The target was an anti-sigma factor antagonist from Chlorobiaceae. Its binding site combined a partly hydrophobic helical surface with neighboring loops and charged strand residues.

Target sequence: MIFHLDTSTGQSVGIVTLKNRIDASNSSELQKVFTQWLQQASVFIFDCKELDFIDSSGLGAIVSCLRKALEQHGDLKLAALGPKVSMIFELTKAKQLFSIFSDATEALQSFSTVGTK

Starting nanobody (VHH): QVQLQESGGGLVQAGGSLRLSCTTSGFISGVRFSSWFRQAPGEEREFVGAIDVFGTSTDYADSVKGRFTISRDNAKNTFYLQMNSLKTEDTAVYYCAKTLQGAGYGRPEAYDYWGQGTQVTVSS

Predicted structure:
């Protein structure tokens, strides 16, 4: 998994690229490193374009990351869910918990267009 | 398409209790907070309290802390405001609302979905 800050929208957005799989073998590591990334940003995009597999442990870790972002008055959005991963989110009703975008560019735009008026 | 509908308002004596319900028809993805606001005649809409998407973190206006509690029933697509120890100052139209924003839940401007309101009248 790869992290970088994007400032192109006028605010710092943490972009996390998830790769291959998130499961019981690495879900605790995701949560641990996310706590460190929260020191650098409060709003995040998880780019799932290269994510091929997720199980219940991986899903729980992503939900835990959302909870931690909200505790700091931030947010976490998802982008580019592949068909199999998207089905897991639908079947577990986790889609209700997230704003999900077709790609990271659309997710980025959602942070710059949120009504400040 | 998506509608929020309050119910449970009415007349109650000071010191009494009342429970409001907010039912959502349809589906909203990415809700971050479900909240209650109230508005007395001639006043601005006031934040009452909010519950996060997980149902575990709540926040309340100082004027209602310890007397009001927000809870949820996800199976019924409904969240509630339990109002205890009611005062005449609590008289208002109560609105439920939902936001997709992770911050700013105390401001009405952060909310995209609103109910039509239910009247609560507290008599002395």
């Amino acid at each position: 998994m790869i992290f970088h800050l994007d400032t192109s929208t006028g605010q710092s957005v943490g972009i996390v690229t998830l790769k291959n799989r998130i499961d019981a073998s690495n879900s605790s590591e995701l949560q641990k490193v996310f706590t460190q990334w929260l020191q650098q940003a409060s709003v995040f995009i998880f780019d799932c374009k290269e994510l091929d597999f997720i199980d219940s442990s991986g899903l729980g870790a992503i939900v835990s990351c959302l909870r931690k972002a909200l505790e700091q008055h931030g947010d976490l959005k998802l982008a580019a869910l592949g068909p199999k991963v998207s089905m897991i989110f639908e079947l577990t009703k986790a889609k209700q918990l997230f704003s999900i975008f077709s790609d990271a560019t659309e997710a980025l735009q959602s942070f710059s267009t949120v009504g400040t008026k | 398409q998506v509608q929020l509908q309050e119910s449970g308002g009415g007349l109650v004596q000071a010191g009494g209790s009342l429970r409001l319900s907010c039912t959502t028809s349809g589906f909203i993805s990415g809700v971050r907070f479900s909240s209650w606001f109230r508005q007395a005649p001639g006043e601005e809409r006031e934040f009452v309290g909010a519950i996060d998407v997980f149902g575990t973190s709540t926040d309340y206006a100082d004027s209602v802390k310890g007397r009001f509690t927000i809870s949820r029933d996800n199976a019924k697509n409904t969240f509630y405001l339990q109002m205890n120890s009611l005062k005449t100052e609590d008289t208002a139209v109560y609105y439920c609302a939902k936001t997709l924003q992770g911050a700013g839940y105390g401001r009405p401007e952060a909310y995209d979905y609103w109910g039509q309101g239910t009247q609560v009248t507290v008599s002395s």

All structures and binding outcomes here were computed, and none came from an assay. Numbering runs sequentially along each chain, with no antibody scheme.

In the starting model, the binder's R32 in CDR1 lay against target L66 and L70, formed a salt bridge with D75 and hydrogen-bonded to the backbone of L76 and L97. Binder F27, S29 and G30 met the stretch around target Q96. F54 in CDR2 rested on target V63, L66 and R67, while CDR3 reached target H73 and V114. Each round was compared with the best design up to then, called the parent sequence.

Round 1 tried A110L in CDR3, where the alanine had no lasting target contact. Predicted binding was essentially unchanged, and the mutation was dropped. Leucine found no steady partner either, so its extra hydrophobic surface probably went unused.

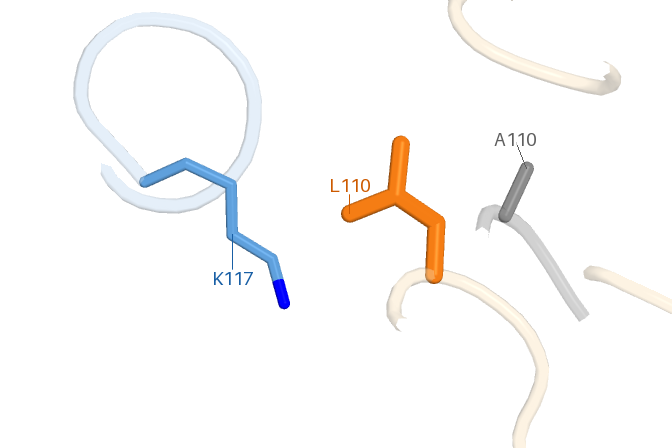
A110L near target K117, with the old side chain gray, the new one orange and target residues blue. In every panel, a dashed line is a polar contact in that particular model; some don't hold up in repeat predictions, and the text doesn't count them.

Round 2 made A103P at a CDR3 alanine that leaned on target H73. The variant ranked better and became the parent sequence. Proline settled against target V43, G74 and D75, and binder Y105 gained a hydrogen bond to H73. The ring may have filled this patch more fully while restricting the loop to a suitable shape.

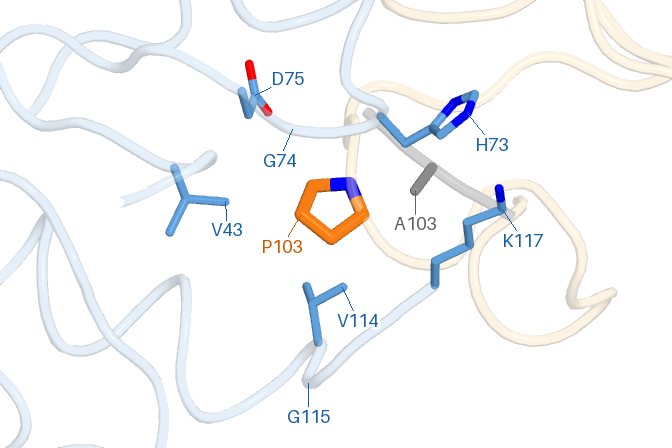
A103P with target V43, H73, G74 and D75.

Round 3 combined G30S+R32G+F54S+D59S across CDR1 and CDR2. G30 shared a backbone hydrogen bond with target Q96, R32 held its network around D75, F54 covered V63, L66, R67 and L70, and D59 had no steady contact. This ranked far worse and was discarded. The variant could not be placed reliably on the target. Removing two large interface side chains was the likely cause, though no single mutation could be blamed.

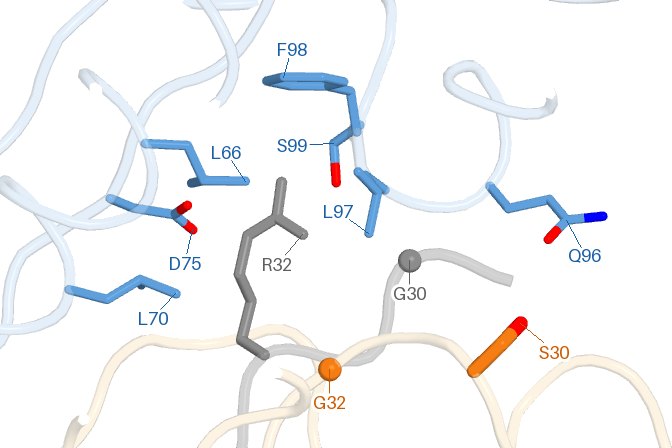
R32G and G30S overlaid on the earlier pose, with target L66, L70, D75 and Q96.

Round 4 tested F54E alone, replacing the ring that lay over target V63, L66, R67 and L70. It was predicted to impair binding severely and was not kept. No dependable binding mode emerged. Although R67 offered a positive charge, the patch was mostly nonpolar, and burying a carboxylate in place of a phenyl ring was probably costly.

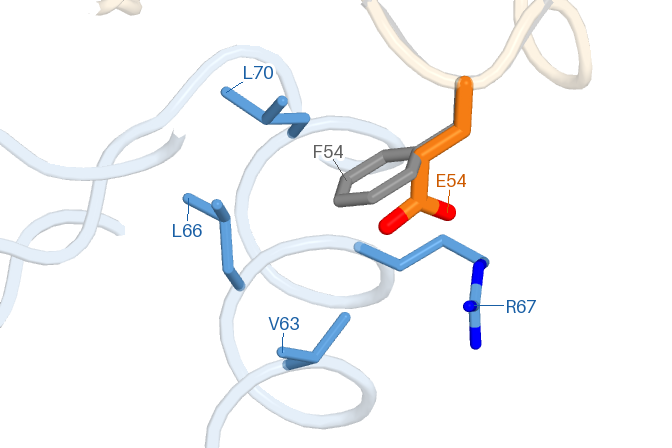
F54E overlaid on the earlier pose, with target V63, L66, R67 and L70.

Round 5 introduced L100R+Q101E+G106S+E109S in CDR3. L100 grazed target D75 and S99, Q101 rested on V114, and the other two had no steady partners. The set was predicted to improve binding, and all four entered the parent sequence.

E101 formed a salt bridge with target K77, albeit close to the negative D75. S109 lay against target K117 and hydrogen-bonded to its backbone, while binder D112 paired with that lysine's charge. R100 still only brushed D75 and S99, and S106 stayed unengaged. Better polar complementarity was plausible, but this round could not apportion the gain.

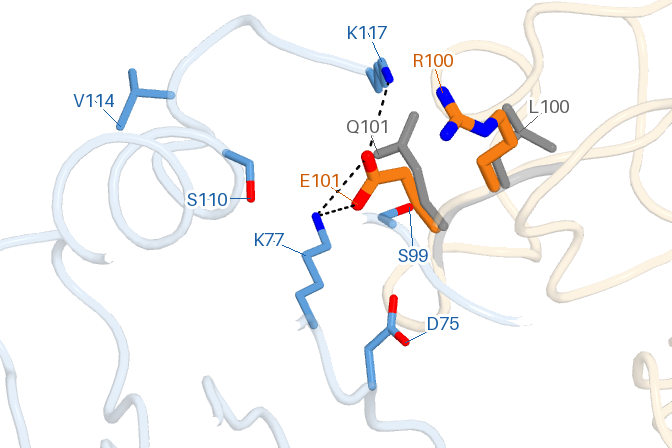
Q101E and L100R with target D75, K77, S99 and V114.

Round 6 reversed one of those mutations with E101Q, removing the charge beside target K77 and D75. The ranking hardly moved, so E101 stayed. Glutamine only skimmed target D75 and V114. Binder S29 lost its packing against Q96, and both the S109 packing and the D112 salt bridge at K117 disappeared. Attraction to K77 and repulsion from D75 may have roughly cancelled, and the other lost contacts apparently counted for little.

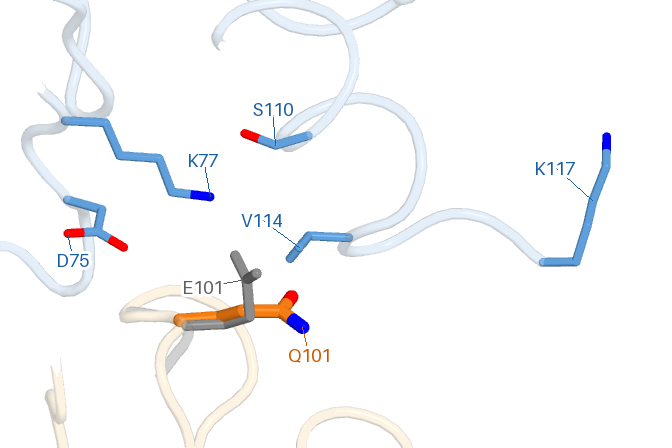
E101Q with target D75, K77 and V114.

Round 7 applied G30N+E101G+S106L+A110L. In the parent sequence, G30 and A110 made backbone hydrogen bonds with target Q96 and K117 respectively, E101 paired with K77, and S106 had no regular contact. The combination ranked far worse and was set aside. With no trustworthy model of the complex, contacts could not explain the drop. Removing one glycine and adding another might have altered the loop shapes.

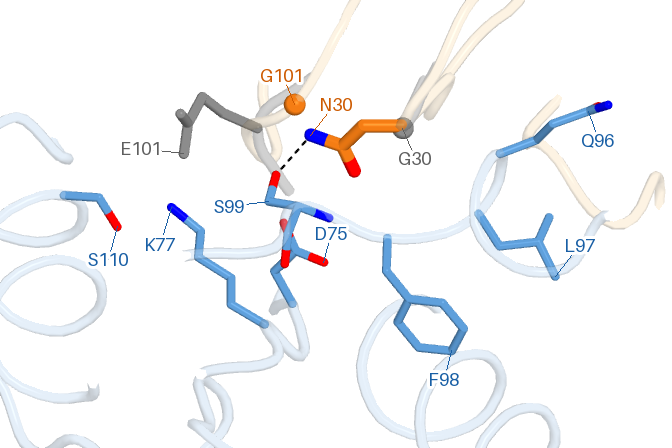
G30N and E101G with target D75, K77, Q96 and S99.

Round 8 tried G30N+D52N+P103A+S109E. G30 bonded to target Q96, D52 in CDR2 grazed L70, P103 fitted against V43, G74 and D75, and S109 held K117. A large loss of binding was predicted, leaving the parent sequence in place.

N30 kept the backbone bond and added contacts with target F98 and S99, including a hydrogen bond to the serine, and binder T56 bonded to target E71. However, N52, A103 and E109 made only glancing contacts, and the D112 salt bridge to K117 was lost. A looser CDR3 may have outweighed the new hydrogen bonds, though a cost from replacing G30 or D52 was also possible.

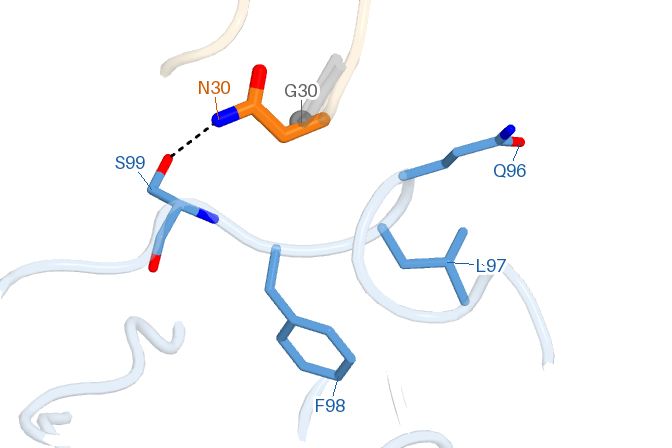
G30N with target Q96, L97, F98 and S99.

Round 9 made F33W in CDR1, where phenylalanine just reached target L70. This ranked better and was carried forward. Tryptophan lightly touched both L70 and H73, binder E101 gained packing against target V114, and the D112 salt bridge to K117 was lost. Such light contacts did not fully explain the gain. The larger ring may have helped position the neighboring loops.

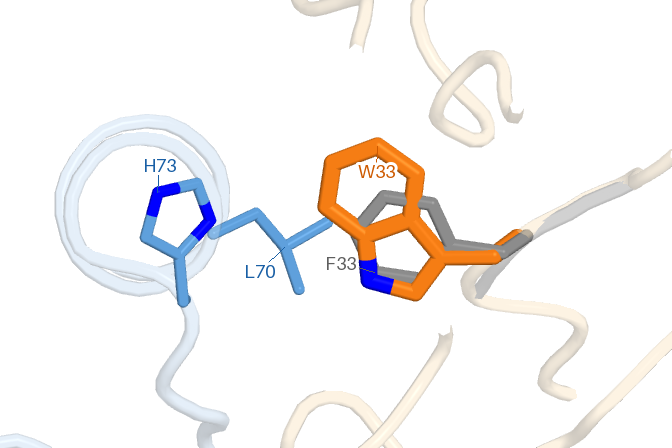
F33W with target L70 and H73.

Round 10 combined W33Q+R100L+E101Q+S109E. W33 bordered target L70 and H73, R100 by now hydrogen-bonded to S99, E101 met K77 and V114, and S109 held K117. The mutations were predicted to impair binding greatly, and none was retained.

Q33 and L100 had no steady contacts, while Q101 and E109 only brushed the target's C-terminal tail. Binder G30 gained a backbone bond to F98, but R32 lost its hold on L66 and L76, and G102 lost its backbone hydrogen bond to D75. The disturbance thus seemed to spread to central residues that had not been mutated.

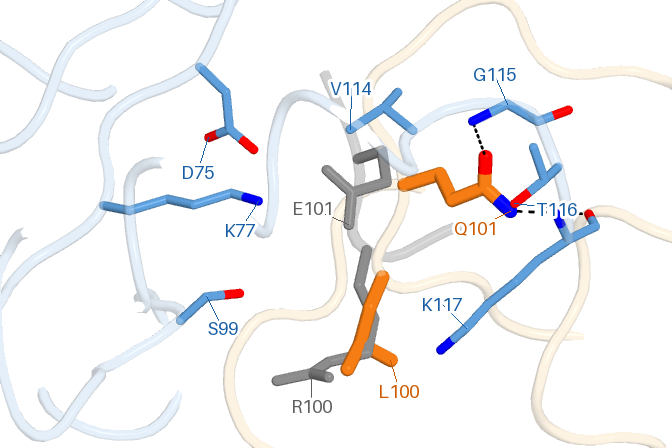
E101Q and R100L with target K77, S99, V114 and K117.

Round 11 tested S57N at a CDR2 serine in faint contact with target E71. It ranked level with the parent sequence, which was kept. Asparagine lay more fully against E71, but contact with a flexible polar side chain at the rim probably offered little.

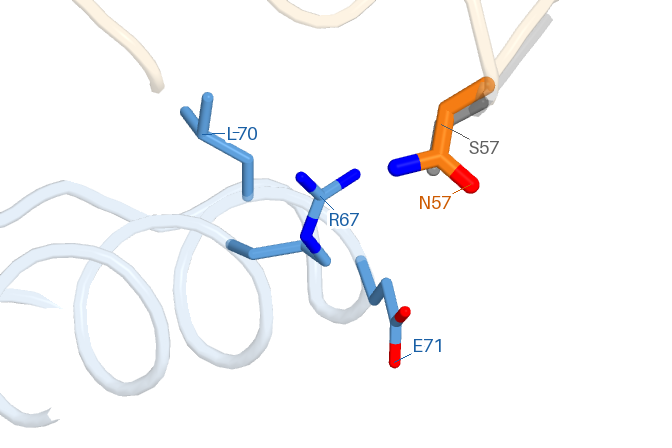
S57N with target R67, L70 and E71.

Round 12 changed the same serine beside target E71 with S57T. No appreciable effect on binding was predicted, and serine remained. Threonine skimmed L70 and E71, consistent with a peripheral position that tolerated several small polar residues.

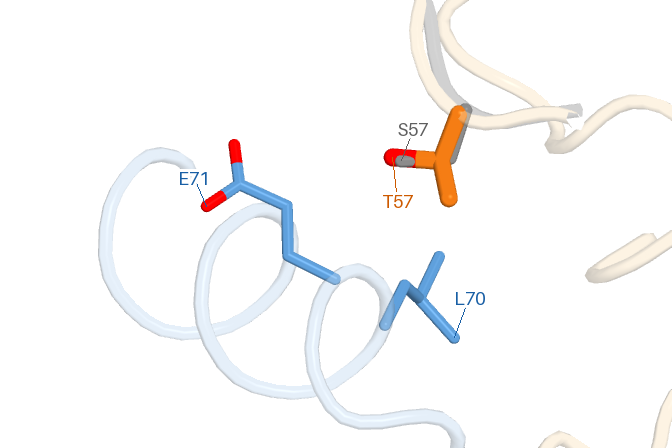
S57T with target L70 and E71.

Round 13 introduced W33F+D52N+E101D+S106L. W33 lightly touched target L70 and H73, D52 grazed L70, E101 engaged K77 and V114, and S106 had no steady partner. The variant ranked far worse and was dropped. F33 only brushed L70, and N52 and L106 made no lasting contact. The shorter D101 lost K77 and V114 but stayed near target D75, possibly leaving repulsion without compensation. Undoing F33W probably contributed too, though the effects were not separated.

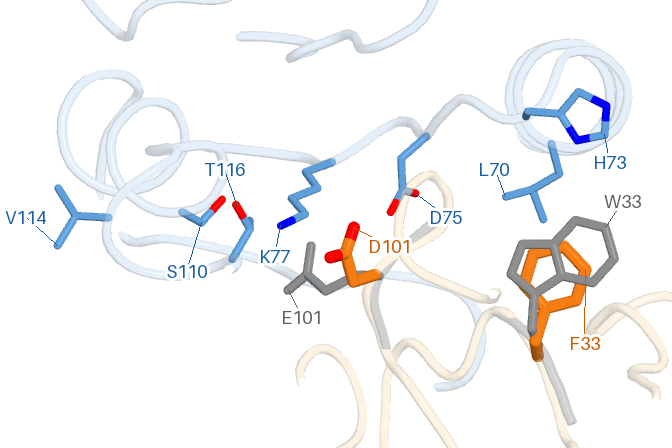
E101D and W33F with target L70, H73, D75 and K77.

Round 14 isolated R100L, removing the arginine that hydrogen-bonded to target S99. It was predicted to impair binding, so arginine stayed. Leucine made only marginal contact with D75 and S99, and binder P103 lost its packing against V43. A long, positive hydrogen-bond donor seemed to suit this polar spot, suggesting that L100R had supplied part of the gain in round 5.

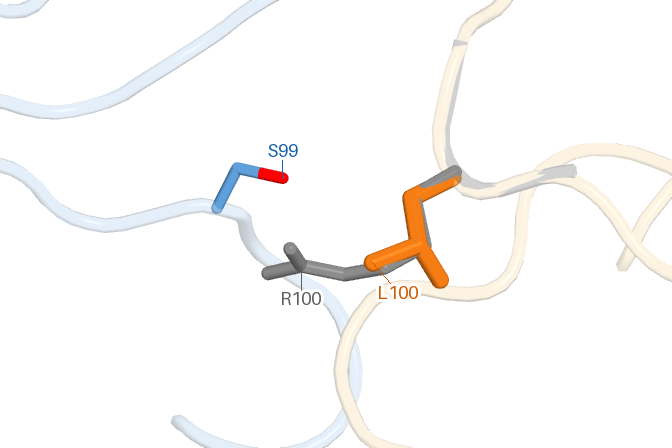
R100L with target S99.

Round 15 applied R32L+F54V+T56S+G102A. R32 held its network around target D75, F54 covered the helical patch and L97, T56 grazed R67, and the G102 backbone bonded to D75. This ranked far worse, and the parent sequence stood. No reliable placement was found. Leucine could not supply arginine's polar bonds, and valine offered less surface than phenylalanine, both plausible but unseparated causes.

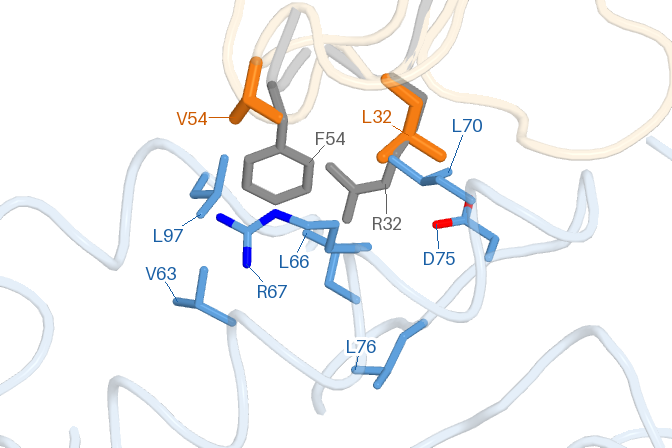
R32L and F54V overlaid on the earlier pose, with target V63, L66, L70, D75 and L97.

The best design overall came from round 9. It carried F33W+L100R+Q101E+A103P+G106S+E109S and ranked far better than the start, with a confidently modelled interface.

Final sequence: QVQLQESGGGLVQAGGSLRLSCTTSGFISGVRWSSWFRQAPGEEREFVGAIDVFGTSTDYADSVKGRFTISRDNAKNTFYLQMNSLKTEDTAVYYCAKTREGPGYSRPSAYDYWGQGTQVTVSS

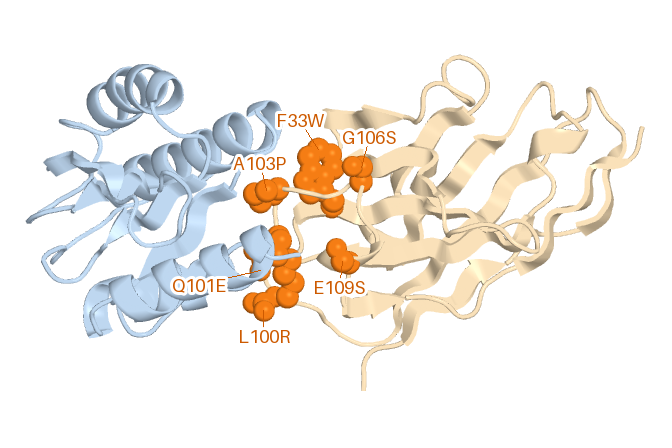
The final complex, with the target pale blue, the binder pale orange and side chains that differ from the start as orange spheres.

For this target, the predictions favored a binder built around an aromatic residue at 54, covering target V63, L66, R67, L70 and L97, and an arginine at 32, pairing with D75 and bonding to nearby backbone. The case for R32 rested on its contacts and on combined mutations. Single mutations supported proline at 103 against target V43 and G74, tryptophan at 33 near L70 and H73, and arginine at 100 beside S99.

The favored design also kept G30 and G102 for their backbone bonds and S109 against target K117, although none was tested alone. Binder position 101 accepted glutamate or glutamine, and the single changes at 57 and 110 made little difference. The predictions argued against a negative charge at 54 or leucine at 100 and, less directly, against shortening 32 or 101 or replacing G30. Extra contacts at the rim were no guarantee of better predicted binding.